# Minibinder variants against a Pseudomonas CdiI immunity protein

A loop tyrosine, one of several crowded into a short stretch, marked the binding site on the target, a CdiI immunity protein domain-containing protein from Pseudomonas. All structures and binding outcomes described here were predicted by computer, and none came from an assay.

Target sequence: MNPPLTELQQFFGGYFNQDWLEDHPTADNVIGSFLADSDENTIIIVKTEILELIASYTNESDLQKNLLNEQYCYYYYPIEWSSGLLWLHHIINIFDDHLLNARGKH

Starting binder: VKRRKKARKYFRPEAGAPHFRPPPELMDEMLEEMEEILEAVKAISENLSEEEKKELKKALQKIWFEMLMKAQ

Computed backbone of the complex, before any changes:
Amino acid sequence: MNPPLTELQQFFGGYFNQDWLEDHPTADNVIGSFLADSDENTIIIVKTEILELIASYTNESDLQKNLLNEQYCYYYYPIEWSSGLLWLHHIINIFDDHLLNARGKH
Amino acid sequence: VKRRKKARKYFRPEAGAPHFRPPPELMDEMLEEMEEILEAVKAISENLSEEEKKELKKALQKIWFEMLMKAQ
Repeated sequence: MNPPLTELQQFFGGYFNQDWLEDHPTADNVIGSFLADSDENTIIIVKTEILELIASYTNESDLQKNLLNEQYCYYYYPIEWSSGLLWLHHIINIFDDHLLNARGKH
Repeated sequence: VKRRKKARKYFRPEAGAPHFRPPPELMDEMLEEMEEILEAVKAISENLSEEEKKELKKALQKIWFEMLMKAQ
């Protein structure tokens, strides 16, 4: 049996799939769709894996190959983002806003 | 409206989705070609309306997808 995909691969391959433009007008809407579909625990797991990815790469070329190939992300982010690290941090910010709203009753 | 939250999308490459991993050298060539295309359209994109920019981004995204499918 092949090893199961990571939650990060499920996020990228499932939501940033080959048809994502048919479902959503923007990449941020895709991220929002994932957040609307997912429980908090799944979101935290994906966030943790994004942070691990950020920590693993110090150059754009290697990160870009990881994202666009190994993580099954079909969104060619260089159209809108000067680096993968900037885009990954943007995703983290959106996730954090969502998680904060879920806990906004402090 | 009280509906259950829609089930999360699942991605299963081995289940017959049109998915693949190009060899490293081919991936490098594809990325270089896209970089050249982005550079070539850079100057004209500055003069486009917001709607024209959206259509350009969609076209660029489709070019990338076609490269991935062709590498199969």

The 72-residue binder had a long N-terminal loop followed by two helices. Its loop ran past target Glu7, Tyr15 and Tyr72, while its helices covered Leu21, Lys65, Leu68, Ile79 and the distinctive tyrosine, Tyr76. Each mutant was made from, and compared with, the incumbent, the leading design at that point.

## P18L + L38D

P18L + L38D was predicted to be harmful. Leu38, in the binder's first helix, had rested against target Pro78 and Ile79, which aspartate only grazed. In the loop, Leu18 lost the proline's faint contact with target Gln18 and Tyr74. Placing a short, charged side chain against a nonpolar patch was the likelier cost.

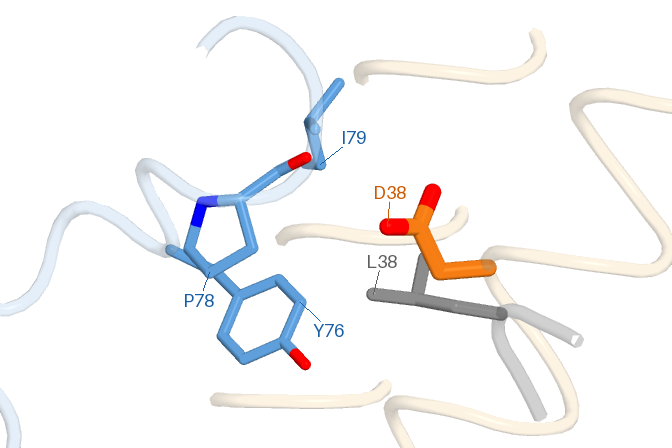
L38D beside target Tyr76, Pro78 and Ile79, with the old side chain in gray, the new one in orange and target residues in blue. Here and below, any dashes link polar atoms that lie close in one sampled model; the text follows the consensus of the predictions, so the two can differ.

## V1L + P22I + M27L + L31F

V1L + P22I + M27L + L31F was superior by the score and became the incumbent. In the first helix, Phe31 kept the leucine's contacts with target Gln64 and Lys65 and also reached Tyr76, while Leu27 lay against Lys65 and Leu68 instead of Asn69. Loop residue Ile22 formed a backbone hydrogen bond to target Asn69, and Leu1 stayed clear of the target. Fuller nonpolar packing and the new bond may both have helped, though no change was isolated.

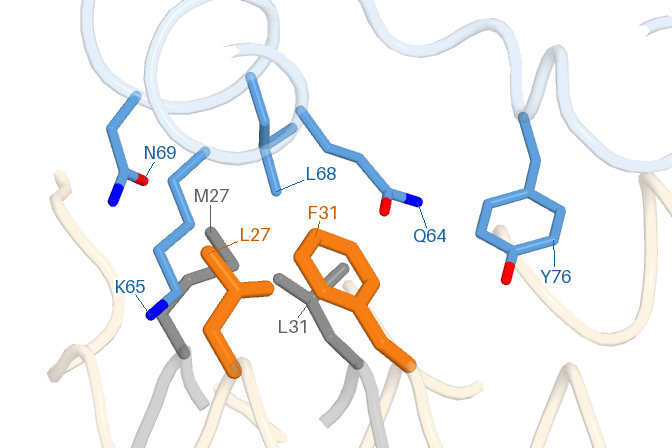
L31F and M27L with target Gln64, Lys65, Leu68, Asn69 and Tyr76.

## R8H + M34K

Predicted binding was far weaker with R8H + M34K. Binder Arg8 had made a salt bridge to target Glu7, hydrogen-bonded to Thr42 and touched Tyr15 and Asp37. Met34, in the first helix, had lain against target Tyr76. The mutant could not be placed reliably, so its contacts were unknown. Burying lysine's charge against the tyrosine was a plausible cause, but both changes remained suspect.

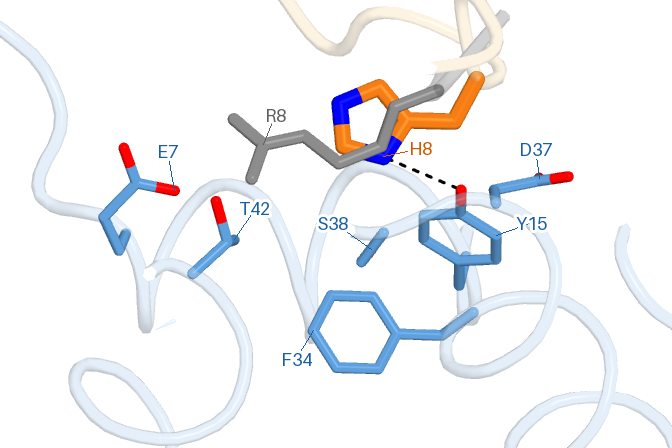
R8H near target Glu7, Tyr15, Asp37 and Thr42.

## R8E + H19R

R8E + H19R was predicted to be harmless, and the incumbent stayed. Binder Glu8 kept none of the arginine's contacts. Arg19, replacing an unengaged loop histidine, reached target Asn2, Pro3 and Tyr72 and hydrogen-bonded to the Pro3 backbone as the binder repositioned. This gain may have offset the loss. Arg8 was evidently replaceable here, which cast more suspicion on M34K in the previous mutant.

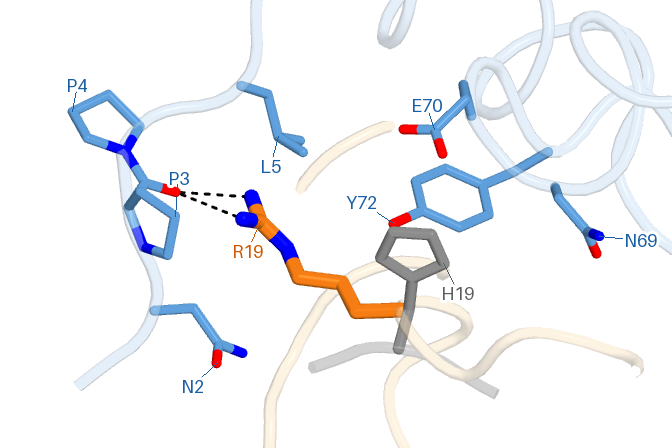
H19R with target Asn2, Pro3 and Tyr72.

## F65N + M69F

F65N + M69F left predicted binding about the same and was not kept. In the second helix, Phe65 had covered target Gln18, Trp20, Leu21 and Tyr74, whereas asparagine only brushed Gln18 and Tyr74. Phe69 lost the methionine's marginal contact with target Gln18. The contacts did not explain why shedding so much packing cost so little.

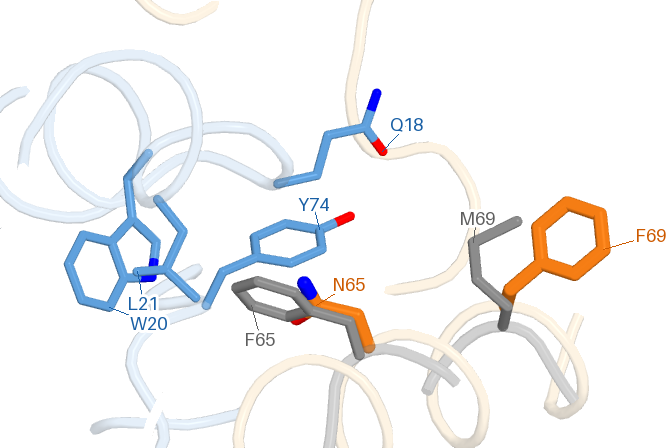
F65N and M69F near target Gln18, Trp20, Leu21 and Tyr74.

## K6Y + A7R + R8Y + K57M

K6Y + A7R + R8Y + K57M was inferior by the score. The binder settled differently, with Tyr6 touching target Gly14 but neither Arg7 nor Tyr8 engaged. In the second helix, Met57 contacted target Leu21 and Ile79 but gave up the lysine's salt bridge to Glu80. Losing that bridge together with Arg8's bridge to target Glu7 may have outweighed the new packing.

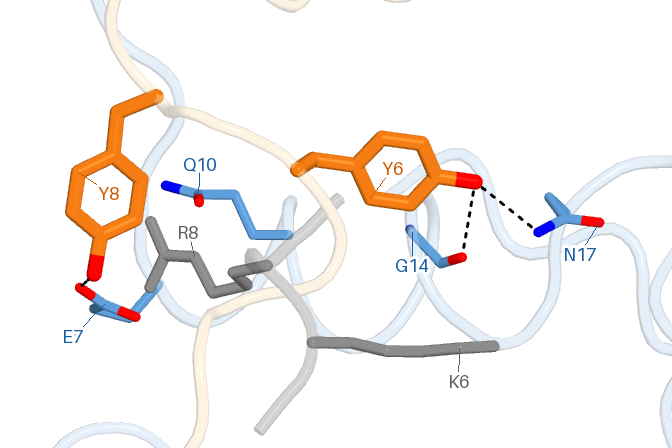
R8Y and K6Y near target Glu7, Gln10, Gly14 and Asn17, with the old binder laid onto the new pose.

## F11N + R21K

Predicted binding was stronger with F11N + R21K, which took over as the incumbent. Loop residue Phe11 had sat among target Leu5, Gly13, Gly14 and Tyr72, whereas Asn11 hydrogen-bonded to Asp19. Binder Lys21 preserved the arginine's salt bridge to target Glu70 and added contact with Asn69. Binder Arg8 came away from target Tyr15 and Asp37. With so much packing lost, the contacts offered no clear reason for the gain.

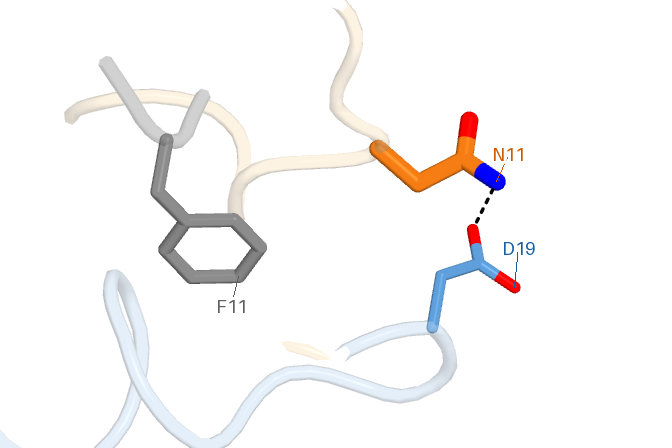
F11N and target Asp19, with the old binder laid onto the new pose.

## P18R + L38M + F65Y + L68F

P18R + L38M + F65Y + L68F was predicted to be neutral and was set aside. Binder Met38 held target Pro78 and Ile79 and added Tyr76, consistent with a preference for nonpolar side chains there. Binder Phe68, like the leucine, met target Leu68 and Tyr74. Arg18 gave the loop new contact with target Asn2 and Tyr72, while binder Tyr65 traded Trp20, Leu21 and Tyr74 for Gln18.

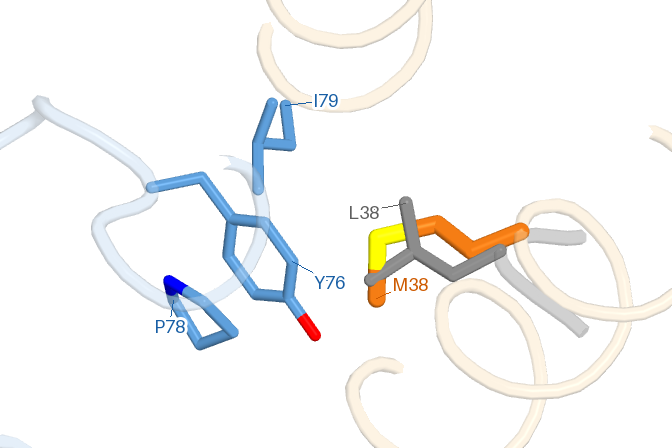
L38M against target Tyr76, Pro78 and Ile79.

## R3K + G16I + K58R + F65I

R3K + G16I + K58R + F65I was level by the score, so the incumbent stood. In a somewhat altered placement, binder Arg58 hydrogen-bonded to the backbone of target Leu21, His24 and Pro25, a region the lysine had only skimmed. Binder Ile65 retained target Leu21 and Tyr74 but lost Trp20. In the loop, Ile16 lost the glycine's backbone bond to target Asn2, and position 3 stayed unengaged. Gains and losses may have cancelled.

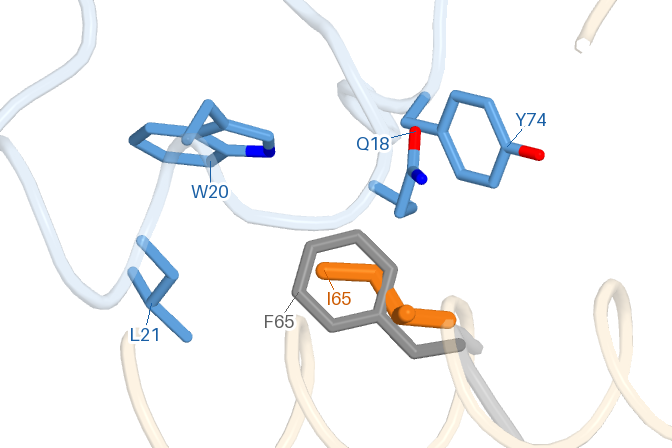
F65I with target Gln18, Trp20, Leu21 and Tyr74.

## R8F + A15T + G16D + K62E

Predicted binding hardly moved with R8F + A15T + G16D + K62E, and none was retained. Binder Arg8, by then only brushing target Tyr15, gave way to a phenylalanine against Leu5. Asp16 dropped the binder's backbone bond to target Asn2, and Thr15 remained free. Binder position 62 grazed target Leu21 with either charge. These positions apparently contributed little in this incumbent.

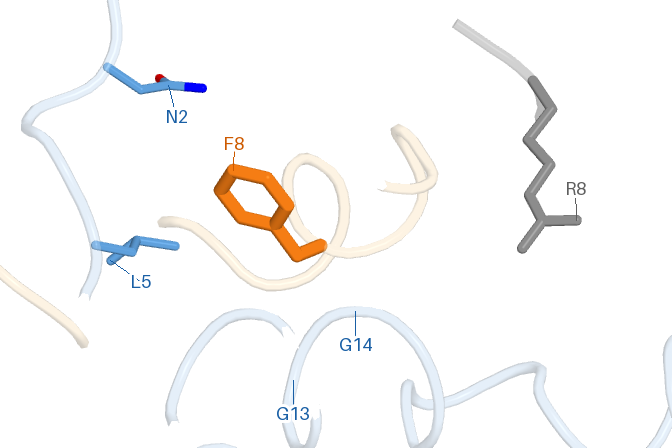
R8F near target Asn2, Leu5, Gly13 and Gly14, with the old binder laid onto the new pose.

## F31Q + L68G

F31Q + L68G was predicted to be very harmful. Binder Gln31 hydrogen-bonded to target Gln64 and still met Lys65, but lost the phenylalanine's contact with Tyr76. Glycine removed the second-helix side chain that had covered target Leu68 and Tyr74. As the binder moved, its Leu27 left target Leu68, and its Phe65 left Trp20 and Leu21. Together the changes probably hollowed out the nonpolar center of the interface, and glycine may also have loosened the helix.

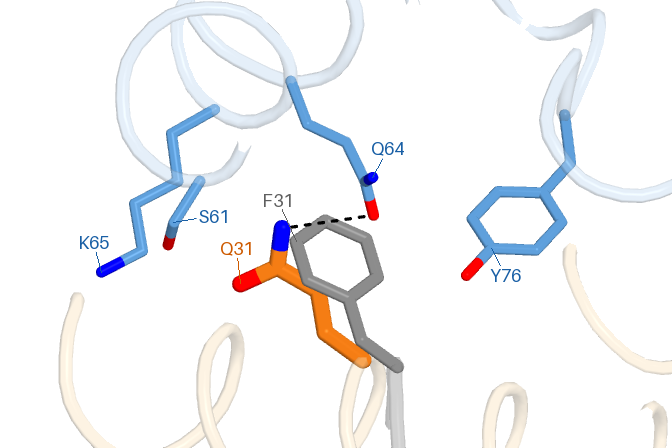
F31Q with target Ser61, Gln64, Lys65 and Tyr76.

## K6I + A15V + P18L + D28N

K6I + A15V + P18L + D28N made no real difference to predicted binding and was dropped. With the binder repositioned, previously idle loop positions engaged: Val15 met target Leu5, Gly13 and Tyr72, and Leu18 met Leu68 and Tyr74. Binder Ile6 stayed free. In the first helix, Asn28 reduced the salt bridge with target Lys65 to a hydrogen bond, perhaps offsetting those gains. Tolerance of P18L here pointed to L38D as the earlier liability.

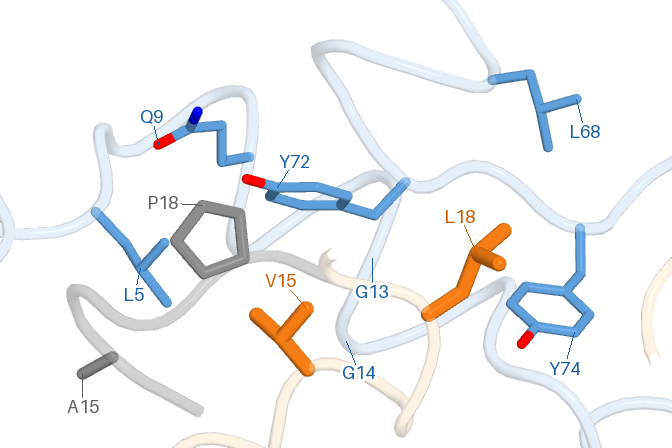
A15V and P18L near target Leu5, Gly13, Leu68, Tyr72 and Tyr74, with the old binder laid onto the new pose.

## Y10N + G16I + A17R + M69L

Y10N + G16I + A17R + M69L was predicted to be helpful and became the incumbent. Where alanine had just brushed target Asn2, binder Arg17 lay along Asn2, Leu5 and Tyr72, hydrogen-bonding to Tyr72 and the Pro3 backbone. Binder Asn10 bonded to the backbone of target Asp37, whereas the tyrosine had been unengaged. Binder Ile16 lost the bond to Asn2, and Leu69 made no lasting contact. In the new placement, binder Arg12 and Pro13 also met target Tyr15. Better loop anchoring was a plausible explanation, although arginines at 18 and 19 had reached the same patch without net gain.

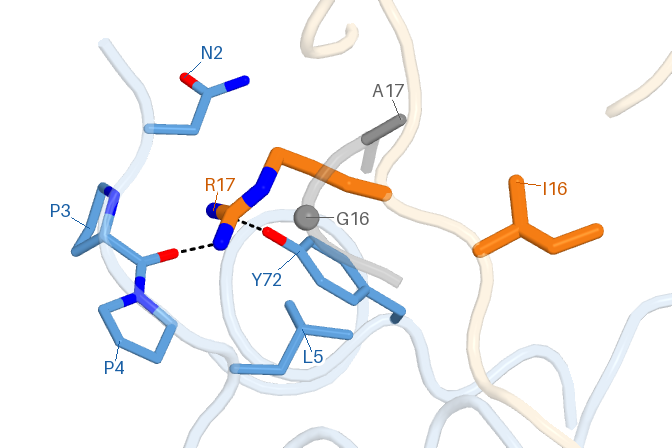
A17R and G16I near target Asn2, Pro3, Leu5 and Tyr72.

## R12S + L27M

Predicted binding was weaker with R12S + L27M. Binder Arg12 had formed a salt bridge with target Glu7 and leaned on Tyr15 and Asp37, and the short serine kept none of this. The binder shifted, and its Asn10 also let go of Asp37. Binder Met27 kept target Lys65 and Leu68 and added Asn69, so the released loop looked the likelier cause.

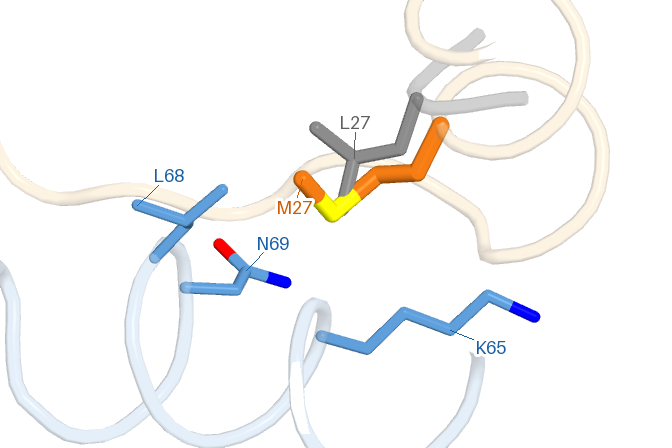
L27M with target Lys65, Leu68 and Asn69.

## K21N + E35D + K58E + F65H

K21N + E35D + K58E + F65H was predicted to be harmful. Binder Asn21 lost the salt bridge to target Glu70, and His65 retained only Gln18 of the phenylalanine's partners. Binder Glu58 touched target Leu21 instead of Pro25, while position 35 still only skirted Tyr76. Binder Asn10 also left target Asp37. Since other replacements at 65 had been tolerated, the lost polar anchors may have mattered more.

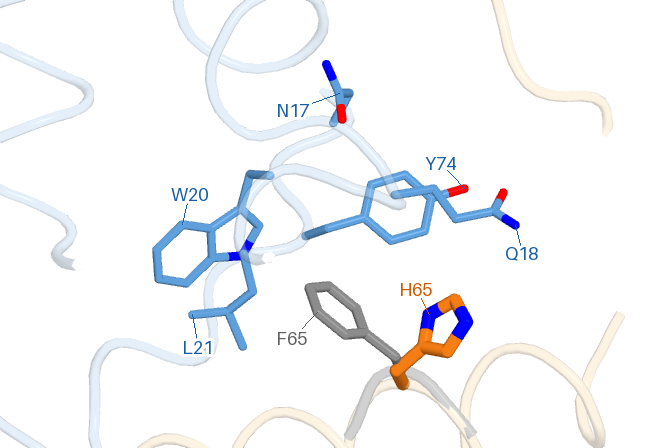
F65H with target Asn17, Gln18, Trp20, Leu21 and Tyr74.

## A15I + W64N

By the score, A15I + W64N was inferior. In the second helix, Trp64 had spanned target Leu68 and Tyr76, but asparagine reached only Tyr76. Binder Ile15 extended the alanine's contact with target Gly13 to Leu5, Gly14 and Tyr72, yet binder Asn10 and Arg17 lost their hydrogen bonds to Asp37 and Tyr72, respectively. Either the missing aromatic ring or the disturbed loop could have been responsible.

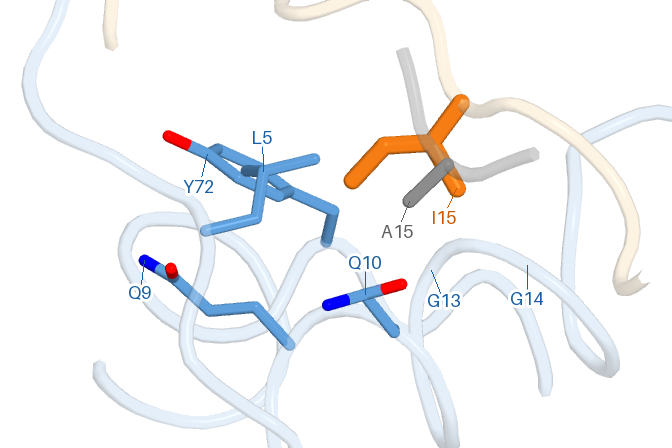
A15I among target Leu5, Gly13, Gly14 and Tyr72.

## The resulting design and the target's preferences

The best design came from Y10N + G16I + A17R + M69L and also carried V1L + P22I + M27L + L31F and F11N + R21K. Its predicted binding was far stronger than that of the starting binder, and its interface was modelled with confidence.

Final binder: LKRRKKARKNNRPEAIRPHFKIPPELLDEMFEEMEEILEAVKAISENLSEEEKKELKKALQKIWFEMLLKAQ

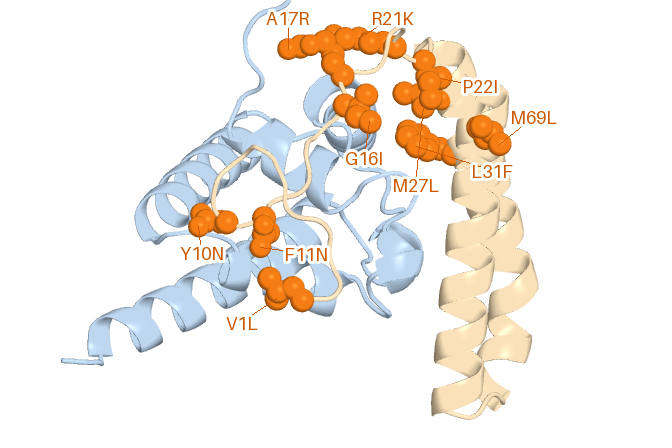
The whole final complex, with the target in pale blue, the binder in pale orange and side chains that differ from the start as orange spheres.

The predictions favored a nonpolar helical face over target Leu68, Tyr74, Tyr76, Pro78 and Ile79. On the binder, this meant aromatic residues at 31 and 64, methionine at 34, and leucine or a similar side chain at 27, 38 and 68. Unchanged binder Leu60 covered target Ile79, and Gln61 bonded to the backbone of Tyr74 and Tyr76.

Around that face, the favored design paired opposite charges: binder Arg12 with target Glu7, Lys21 with Glu70, Lys57 with Glu80 and Asp28 with Lys65, although a mutant with Asn28 held level. Binder Asn10, Arg17 and Ile22 tied down the loop through hydrogen bonds. Positions 8 and 65 accepted several kinds of side chain in some combinations.

Because changes always came in groups, these assignments remained inferences. The predictions argued against charged or polar residues at binder positions 31, 34, 38 and 64, glycine at 68, and removing the positive charge at 12, 21 or 57. Extra loop contacts alone did not reliably strengthen predicted binding.